Refining a minibinder against a Nocardioidaceae protein

The starting design is a minibinder of 74 residues, with a helix and three strands. It sits with its third strand paired against a strand of its target, an A9CJY8-like N-terminal domain-containing protein from Nocardioidaceae. Every structure and outcome described here comes from computation, and none has been measured.

The target, possibly a single domain of the protein: MSIEKYPETLAVVRLGPGAEVPGWAESSSVFAILATATETTLVCAARSVPTKSRHERPFTAYRVERGTPVPEGARVLSAFDRDWVLVPGADVERAEEEWRRSGQSVEPAVPTTPGEKQK

The starting design: MRAALRRIARRAARVAARLFPGYTAPDYEPDPNGNLAAELPPDKDGRHWLFTATVSLDDDGDPIYTWIFERLPQ

Folding the sequences together gives this model.
Amino acid sequence: MSIEKYPETLAVVRLGPGAEVPGWAESSSVFAILATATETTLVCAARSVPTKSRHERPFTAYRVERGTPVPEGARVLSAFDRDWVLVPGADVERAEEEWRRSGQSVEPAVPTTPGEKQK
Amino acid sequence: MRAALRRIARRAARVAARLFPGYTAPDYEPDPNGNLAAELPPDKDGRHWLFTATVSLDDDGDPIYTWIFERLPQ
Repeated sequence: MSIEKYPETLAVVRLGPGAEVPGWAESSSVFAILATATETTLVCAARSVPTKSRHERPFTAYRVERGTPVPEGARVLSAFDRDWVLVPGADVERAEEEWRRSGQSVEPAVPTTPGEKQK
Repeated sequence: MRAALRRIARRAARVAARLFPGYTAPDYEPDPNGNLAAELPPDKDGRHWLFTATVSLDDDGDPIYTWIFERLPQ
């Protein structure tokens, strides 16, 4: 199975129930909103998140195929047929090693803006 | 409950328009299973994005609404 690693550093932000997306939120290669009866969770570019906000960072996002093992401490997001795993930055090396040992192929997600490979 | 789904879709459209200048809100039709997928117009830098959304249930049977914007290869 193939795992695509996305390059930007993300934060997970906790907001109140029914909260609007804050004006400071910025996109990266992935952006997500989860809303429940008790809270709204935002996944966004870590660089934009105020230090005083209720959040956790850093995370690395991976798009995965269904049935991919989820590393301990990781968060899972799914919508439609797209499954994502957010791995805390401290766990990235271990998670990728565990994936590779289980036979997964961890590859960079390729944003296909041709002149931006070095960014 | 269609009104609730439309409110969720409008919220996602406002986020897309704010975060991706030049985007117009896509015209969403709610999926009977609570799923939604739409390719967004290119952003100001020519990047392509996929919007996906789902309604699922937590352990208590209450809804979880999930919206994901994912950058696509160009």

Along the paired strands, binder Y65, W67, F69 and R71 make backbone hydrogen bonds with target A35, I33, F31 and S29, respectively. Side chains on a strand point to alternate faces. On one face, binder W67 and F69 join V15 and L19 from the helix in covering a hydrophobic patch around target F31 and I33. On the other, binder I68 rests against target L77, A79 and W84, and binder E70 forms a salt bridge with target R82. The binder's first two strands reach over target A79, F80 and R82.

Each step makes one or two swaps in the binder and is compared with the reference, the best design so far. Swaps are carried forward only when they produce a new reference.

Step 1 makes the swaps L19F and Q74N. In the helix, L19 lies against target F31, while Q74, at the end of the chain, has no lasting contact. The modelled interface is essentially unchanged. F19 touches target V21 as well as F31, and N74 grazes target T112. There seems to be room for a phenyl ring here, but the pair brings no clear benefit and is set aside.

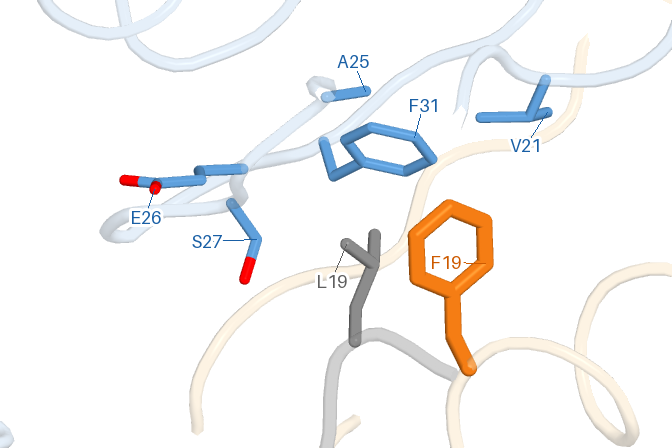
Binder swap L19F near target V21 and F31, with the old side chain in gray, the new one in orange and target residues in blue. These views use one predicted model apiece and draw its polar contacts as dashes; the text goes by what most predictions agree on, which may be fewer bonds.

Step 2 combines L19W, at the same contact with target F31, and L50D, which replaces a second-strand leucine resting on target R82. The modelled interface deteriorates. W19 still meets target F31, but D50 finds no regular partner, and binder T52 also loses its contact with target R82. An acid placed near an arginine evidently need not form a salt bridge. The cost could lie in the lost packing, the bulky tryptophan or both.

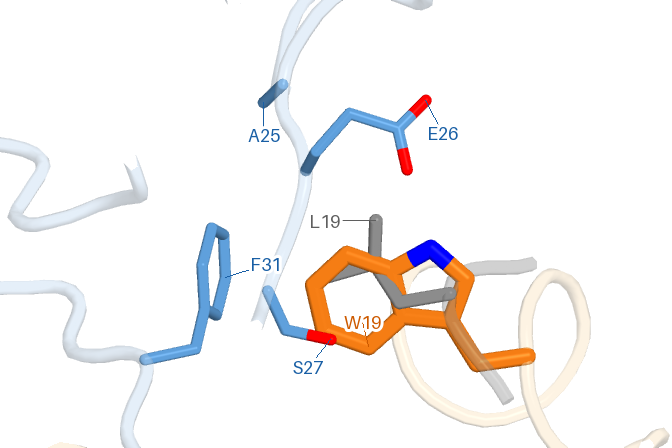
Binder swap L19W beside target A25, E26, S27 and F31.

In step 3, W67F and E70W alter the pairing strand. W67 lies on target I33, and E70 leans on target W84 while pairing with the charge of target R82. Here the modelled interface deteriorates severely. The binder can no longer be placed reliably, so new contacts cannot be assigned. Trading a salt bridge for a large neutral ring is a plausible cause, although W67F may contribute.

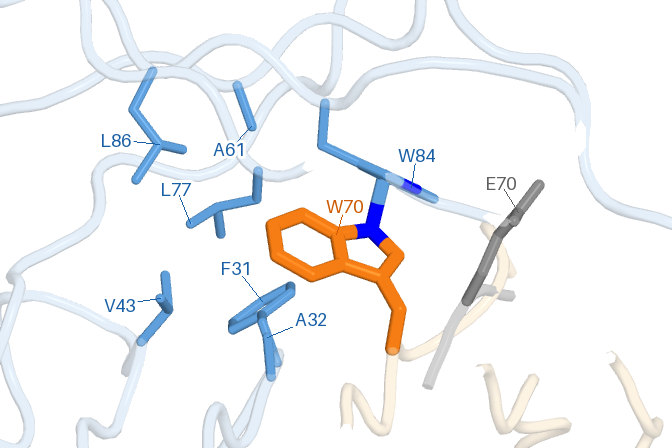
Binder swap E70W, shown with target F31, A32, L77 and W84.

Step 4 introduces Y65V and W67M. Y65 bonds through its backbone to target A35, and W67 both bonds to and presses against target I33. The modelled interface improves, and this design becomes the reference. V65 and M67 preserve those interactions. Elsewhere, binder D62 now meets target A37 and the backbone of binder R71 bonds to target Y6, though binder T54 leaves target A79. Valine favors strand geometry and methionine is a flexible hydrophobe, so the strand may settle more easily without the rings. Their separate contributions are unknown.

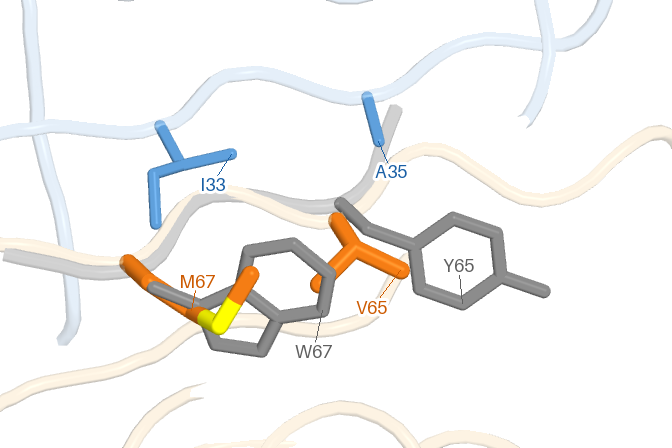
Binder swaps Y65V and W67M opposite target A35 and I33.

Step 5 pairs V65Y with E70F. V65 holds the backbone bond to target A35, and E70 engages target R82 and W84. The result is a large deterioration of the modelled interface, with no dependable placement of the binder. As in step 3, an aromatic ring has replaced the glutamate, which suggests that its charge helps anchor the complex. In neither step, however, is E70 changed alone.

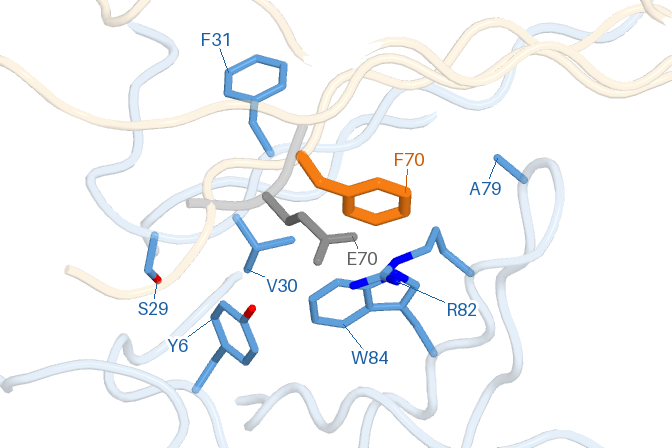
Binder swap E70F, laid onto the earlier design's pose, near target Y6, R82 and W84.

Step 6 tries L19Q and A53M. L19 contacts target F31, and A53, in the second strand, only brushes target A79 and F80. The modelled interface holds about level, so the reference stays. Q19 remains against target F31 and adds a hydrogen bond to the backbone of target A25, while M53 makes as little contact as the alanine did. Position 19 may be near enough to the rim of the patch to accept a polar tip.

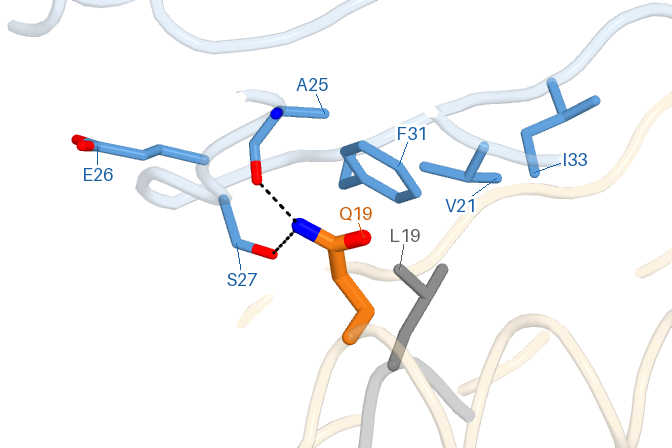
Binder swap L19Q among target V21, A25, F31 and I33.

Step 7 makes T66I and I68L, neighbors on one face of the pairing strand. T66 has only glancing contact with target I33, L34, S78 and A79, while I68 sits against target L77, S78, A79 and W84. With these swaps the modelled interface improves, and both enter the reference. I66 fits against target L34, S78 and A79, and L68 lets go of target L77 but keeps its other partners. Binder E70 gains hydrogen bonds to target Y6 and W84, although binder R71 loses its bonds to target Y6 and S28. Isoleucine probably fills this largely nonpolar spot better than threonine, and leucine's shape may help the nearby glutamate settle.

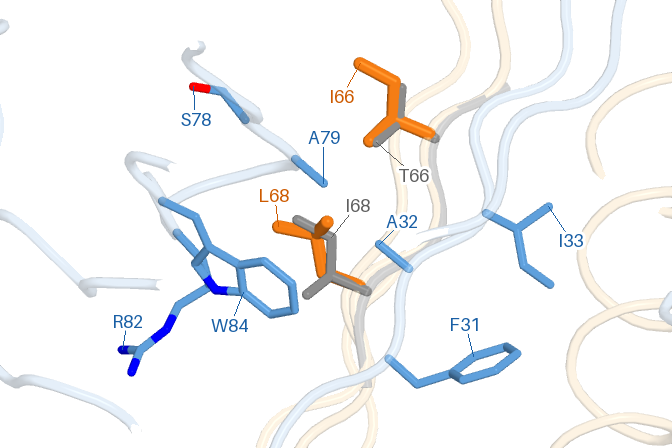
Binder swaps T66I and I68L with target I33, S78, A79 and W84.

Step 8 restores two starting residues through V65Y and L68I. V65 pairs with target A35, and L68 touches target S78, A79 and W84. The modelled interface deteriorates. Y65 adds packing against target A35 and I68 trades target S78 for L77, but binder I66 loses target A79 and binder E70 loses its hydrogen bonds to target Y6 and W84. Those bonds arrived with leucine and leave with it, hinting that branching at position 68 matters, though the tyrosine may share the blame.

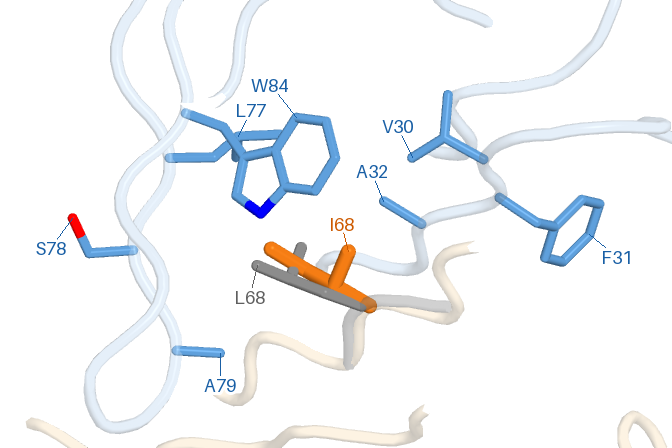
Binder swap L68I facing target L77, S78, A79 and W84.

Step 9 is the single swap L50I, at the second-strand leucine that lies against target R82. The modelled interface improves, making this the new reference. I50 itself hardly reaches that arginine. Instead, binder L68 now packs against it, binder E70 adds a salt bridge with target R63, and binder R71 regains its bond to the backbone of target S28. The benefit appears indirect: isoleucine, which suits a strand far better than the aspartate of step 2, may steady the sheet while leaving its neighbors room.

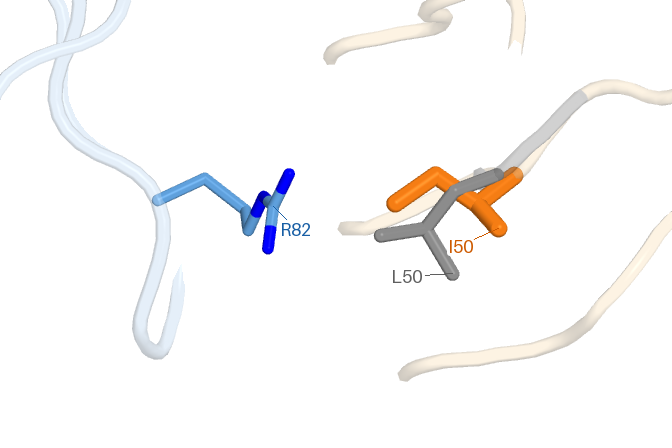
Binder swap L50I next to target R82.

Step 10 brings together M67A and L68I. M67 covers target I33, and L68 now contacts target S78, A79, R82 and W84. The modelled interface deteriorates sharply. A67 keeps the backbone bond to target I33 but no longer packs against it, and I68 again turns to target L77, giving up S78 and R82. Alanine is probably too short to cover the hydrophobic patch, although the change at position 68 could also account for some of the loss.

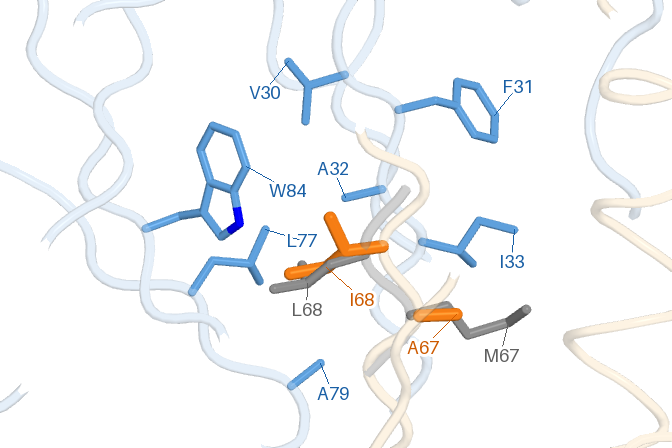
Binder swaps M67A and L68I with target I33, L77, A79 and W84.

Step 11 adds positive charge through N33R and N35K. N33 is a loop residue with no persistent target contact, and N35, in the first strand, rests on target F80. A steep deterioration of the modelled interface follows. K35 still meets F80 and R33 skims it, but binder A37 loses its contact with that ring and binder T54 loses its hydrogen bond to the F80 backbone. The long, charged side chains may disturb the fit around this target residue.

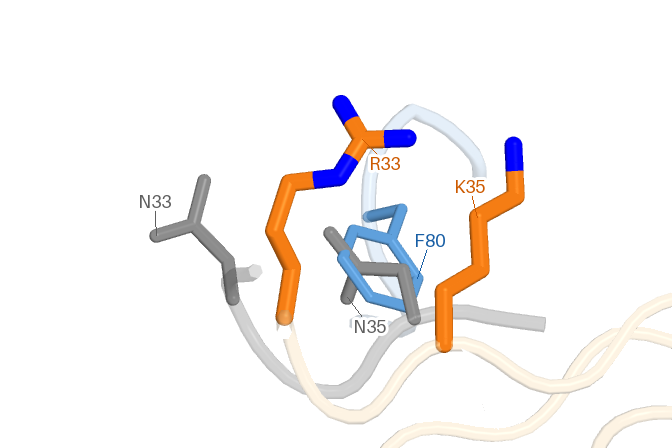
Binder swaps N33R and N35K near target F80.

Step 12 takes N33R alone, changing only the loop asparagine that stays clear of the target. The modelled interface deteriorates, though less than with the pair, which implies that N35K adds harm in step 11. R33 makes no sustained contact, and binder I66 comes away from target L34. The contacts offer no direct explanation.

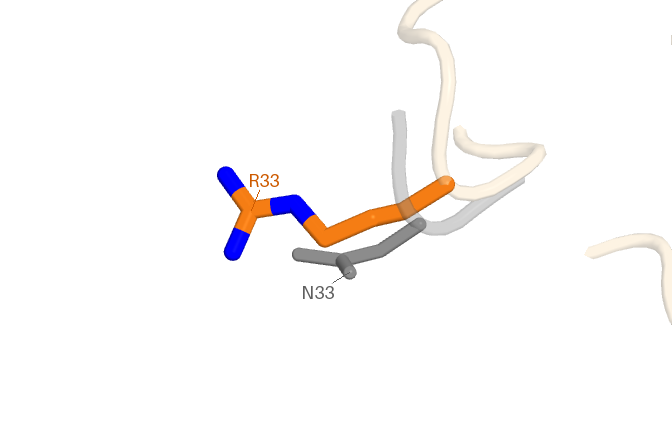
Binder swap N33R, with no target residue close enough to be drawn.

Step 13 makes R47Y in another loop, where the arginine just brushes target T113. The modelled interface deteriorates greatly. Y47 has no steady partner, even as binder V15, T52 and I66 gain contacts with target I33, A79 and S78. These changes do not account for the result; the arginine may matter through its charge or its effect on the loop's shape.

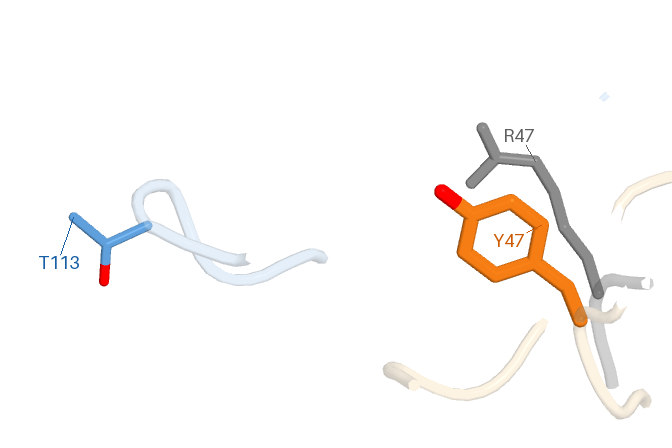
Binder swap R47Y near target T113.

Step 14 couples P32A with N35K. P32 lies in a loop without a lasting target contact, and N35 sits on target F80. The modelled interface deteriorates by a wide margin. A32 stays away from the target and K35 keeps touching target F80, but binder A37 and T52 both lose that ring, and T52 also loses target R82. New polar contacts from binder R11 and R14 in the helix do not compensate. The resemblance to step 11 points toward the lysine, though removing a proline could also loosen the loop.

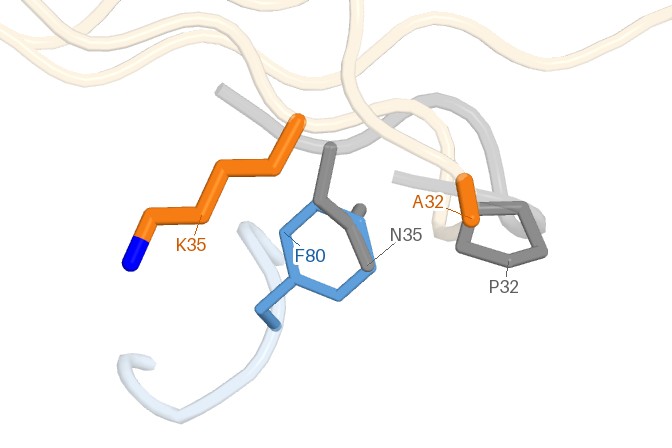
Binder swaps P32A and N35K, shown with target F80.

Step 15 applies L19W by itself, replacing the helix leucine that contacts target F31. The modelled interface deteriorates strongly. W19 reaches target E26 and S27 as well as F31, and binder R11 picks up contacts, but binder L68 separates from target S78 and R82. Since phenylalanine and glutamine were tolerated in earlier references, the larger indole may exceed the available space and shift the binder. A residue can gain contacts while the interface as a whole suffers.

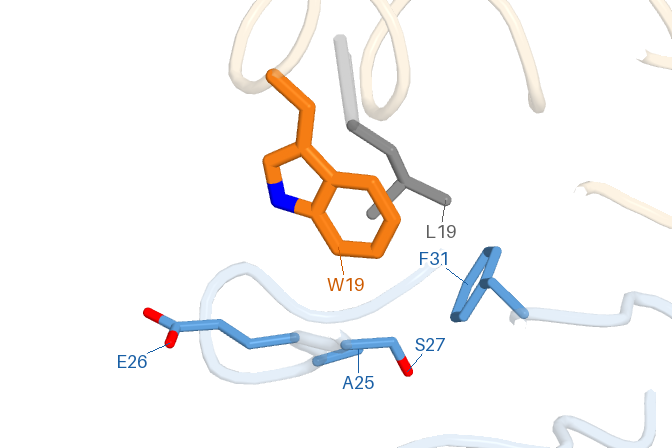
Binder swap L19W, with the old binder laid onto the new pose, beside target E26, S27 and F31.

Step 16 joins R47Y to L57A. R47 lightly touches target T113, and L57, in the second strand, has no regular target contact. Again the modelled interface deteriorates heavily. Y47 grazes target T112 and P114, and A57 remains out of contact. Binder L68 loses target R82, and the salt bridge from binder E70 to target R63 disappears. R47Y alone causes a large loss, so it may be sufficient here too.

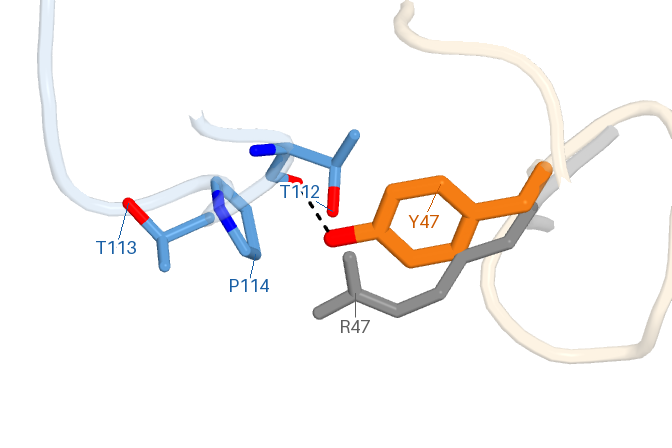
Binder swap R47Y alongside target T112, T113 and P114.

Step 17 combines A37L with R47Y. A37, in the first strand, lies against target F80, and R47 has its faint contact with target T113. The outcome is a large deterioration in the modelled interface. L37 keeps the contact with target F80, Y47 scarcely reaches target P114, and target S78 passes from binder L68 to I66. The larger hydrophobe does not offset the loop swap, and its own effect remains unknown.

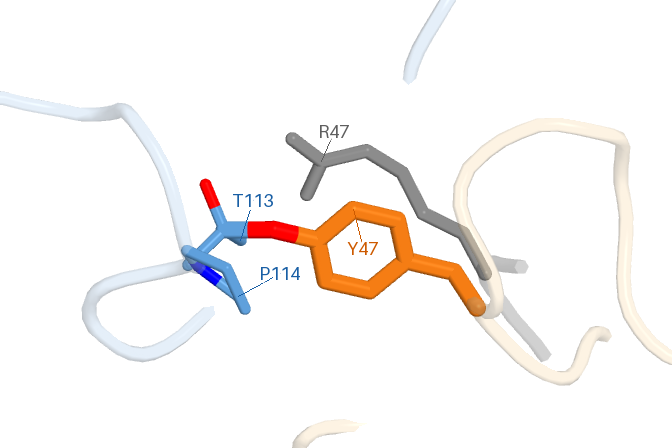
Binder swap R47Y with target T113 and P114.

The best design overall is the reference from step 9, carrying L50I, Y65V, T66I, W67M and I68L. Its modelled interface is greatly improved over the start and is predicted with confidence.

The final design: MRAALRRIARRAARVAARLFPGYTAPDYEPDPNGNLAAELPPDKDGRHWIFTATVSLDDDGDPIVIMLFERLPQ

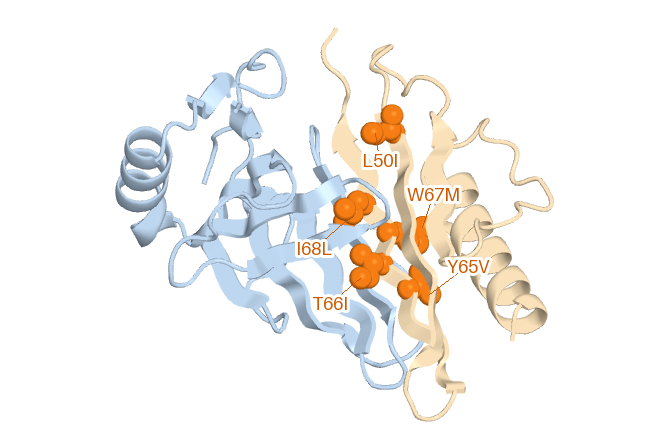
The whole final complex, with the target in pale blue, the binder in pale orange and the side chains that differ from the start as orange spheres.

Against this target, the predictions favor a binder strand whose backbone pairs with target S29, F31, I33 and A35 and whose side chains cover both faces. Medium-sized hydrophobic residues do well from binder position 65 to 68: valine opposite target A35, isoleucine against L34 and A79, methionine over I33, and leucine against S78, A79, R82 and W84. These preferences come from paired swaps. Binder F69 on target F31 and binder R71 near target S29 and E116 also carry the modelled interface, though neither is varied. Position 70 appears to need glutamate, which links target R63, R82, Y6 and W84, and isoleucine at position 50 seems to support that network.

Around this core, the predictions favor keeping the compact binder residues N35, A37, T52 and T54 around target F80, leucine or another side chain smaller than tryptophan at position 19, and the loop residues N33 and R47, despite their scant contact. They argue against W19, R33 and Y47 in the binder, each unfavorable alone, and, less directly, against lysine at 35, aspartate at 50, alanine at 67, a return to tyrosine at 65 or isoleucine at 68, and an aromatic ring at 70.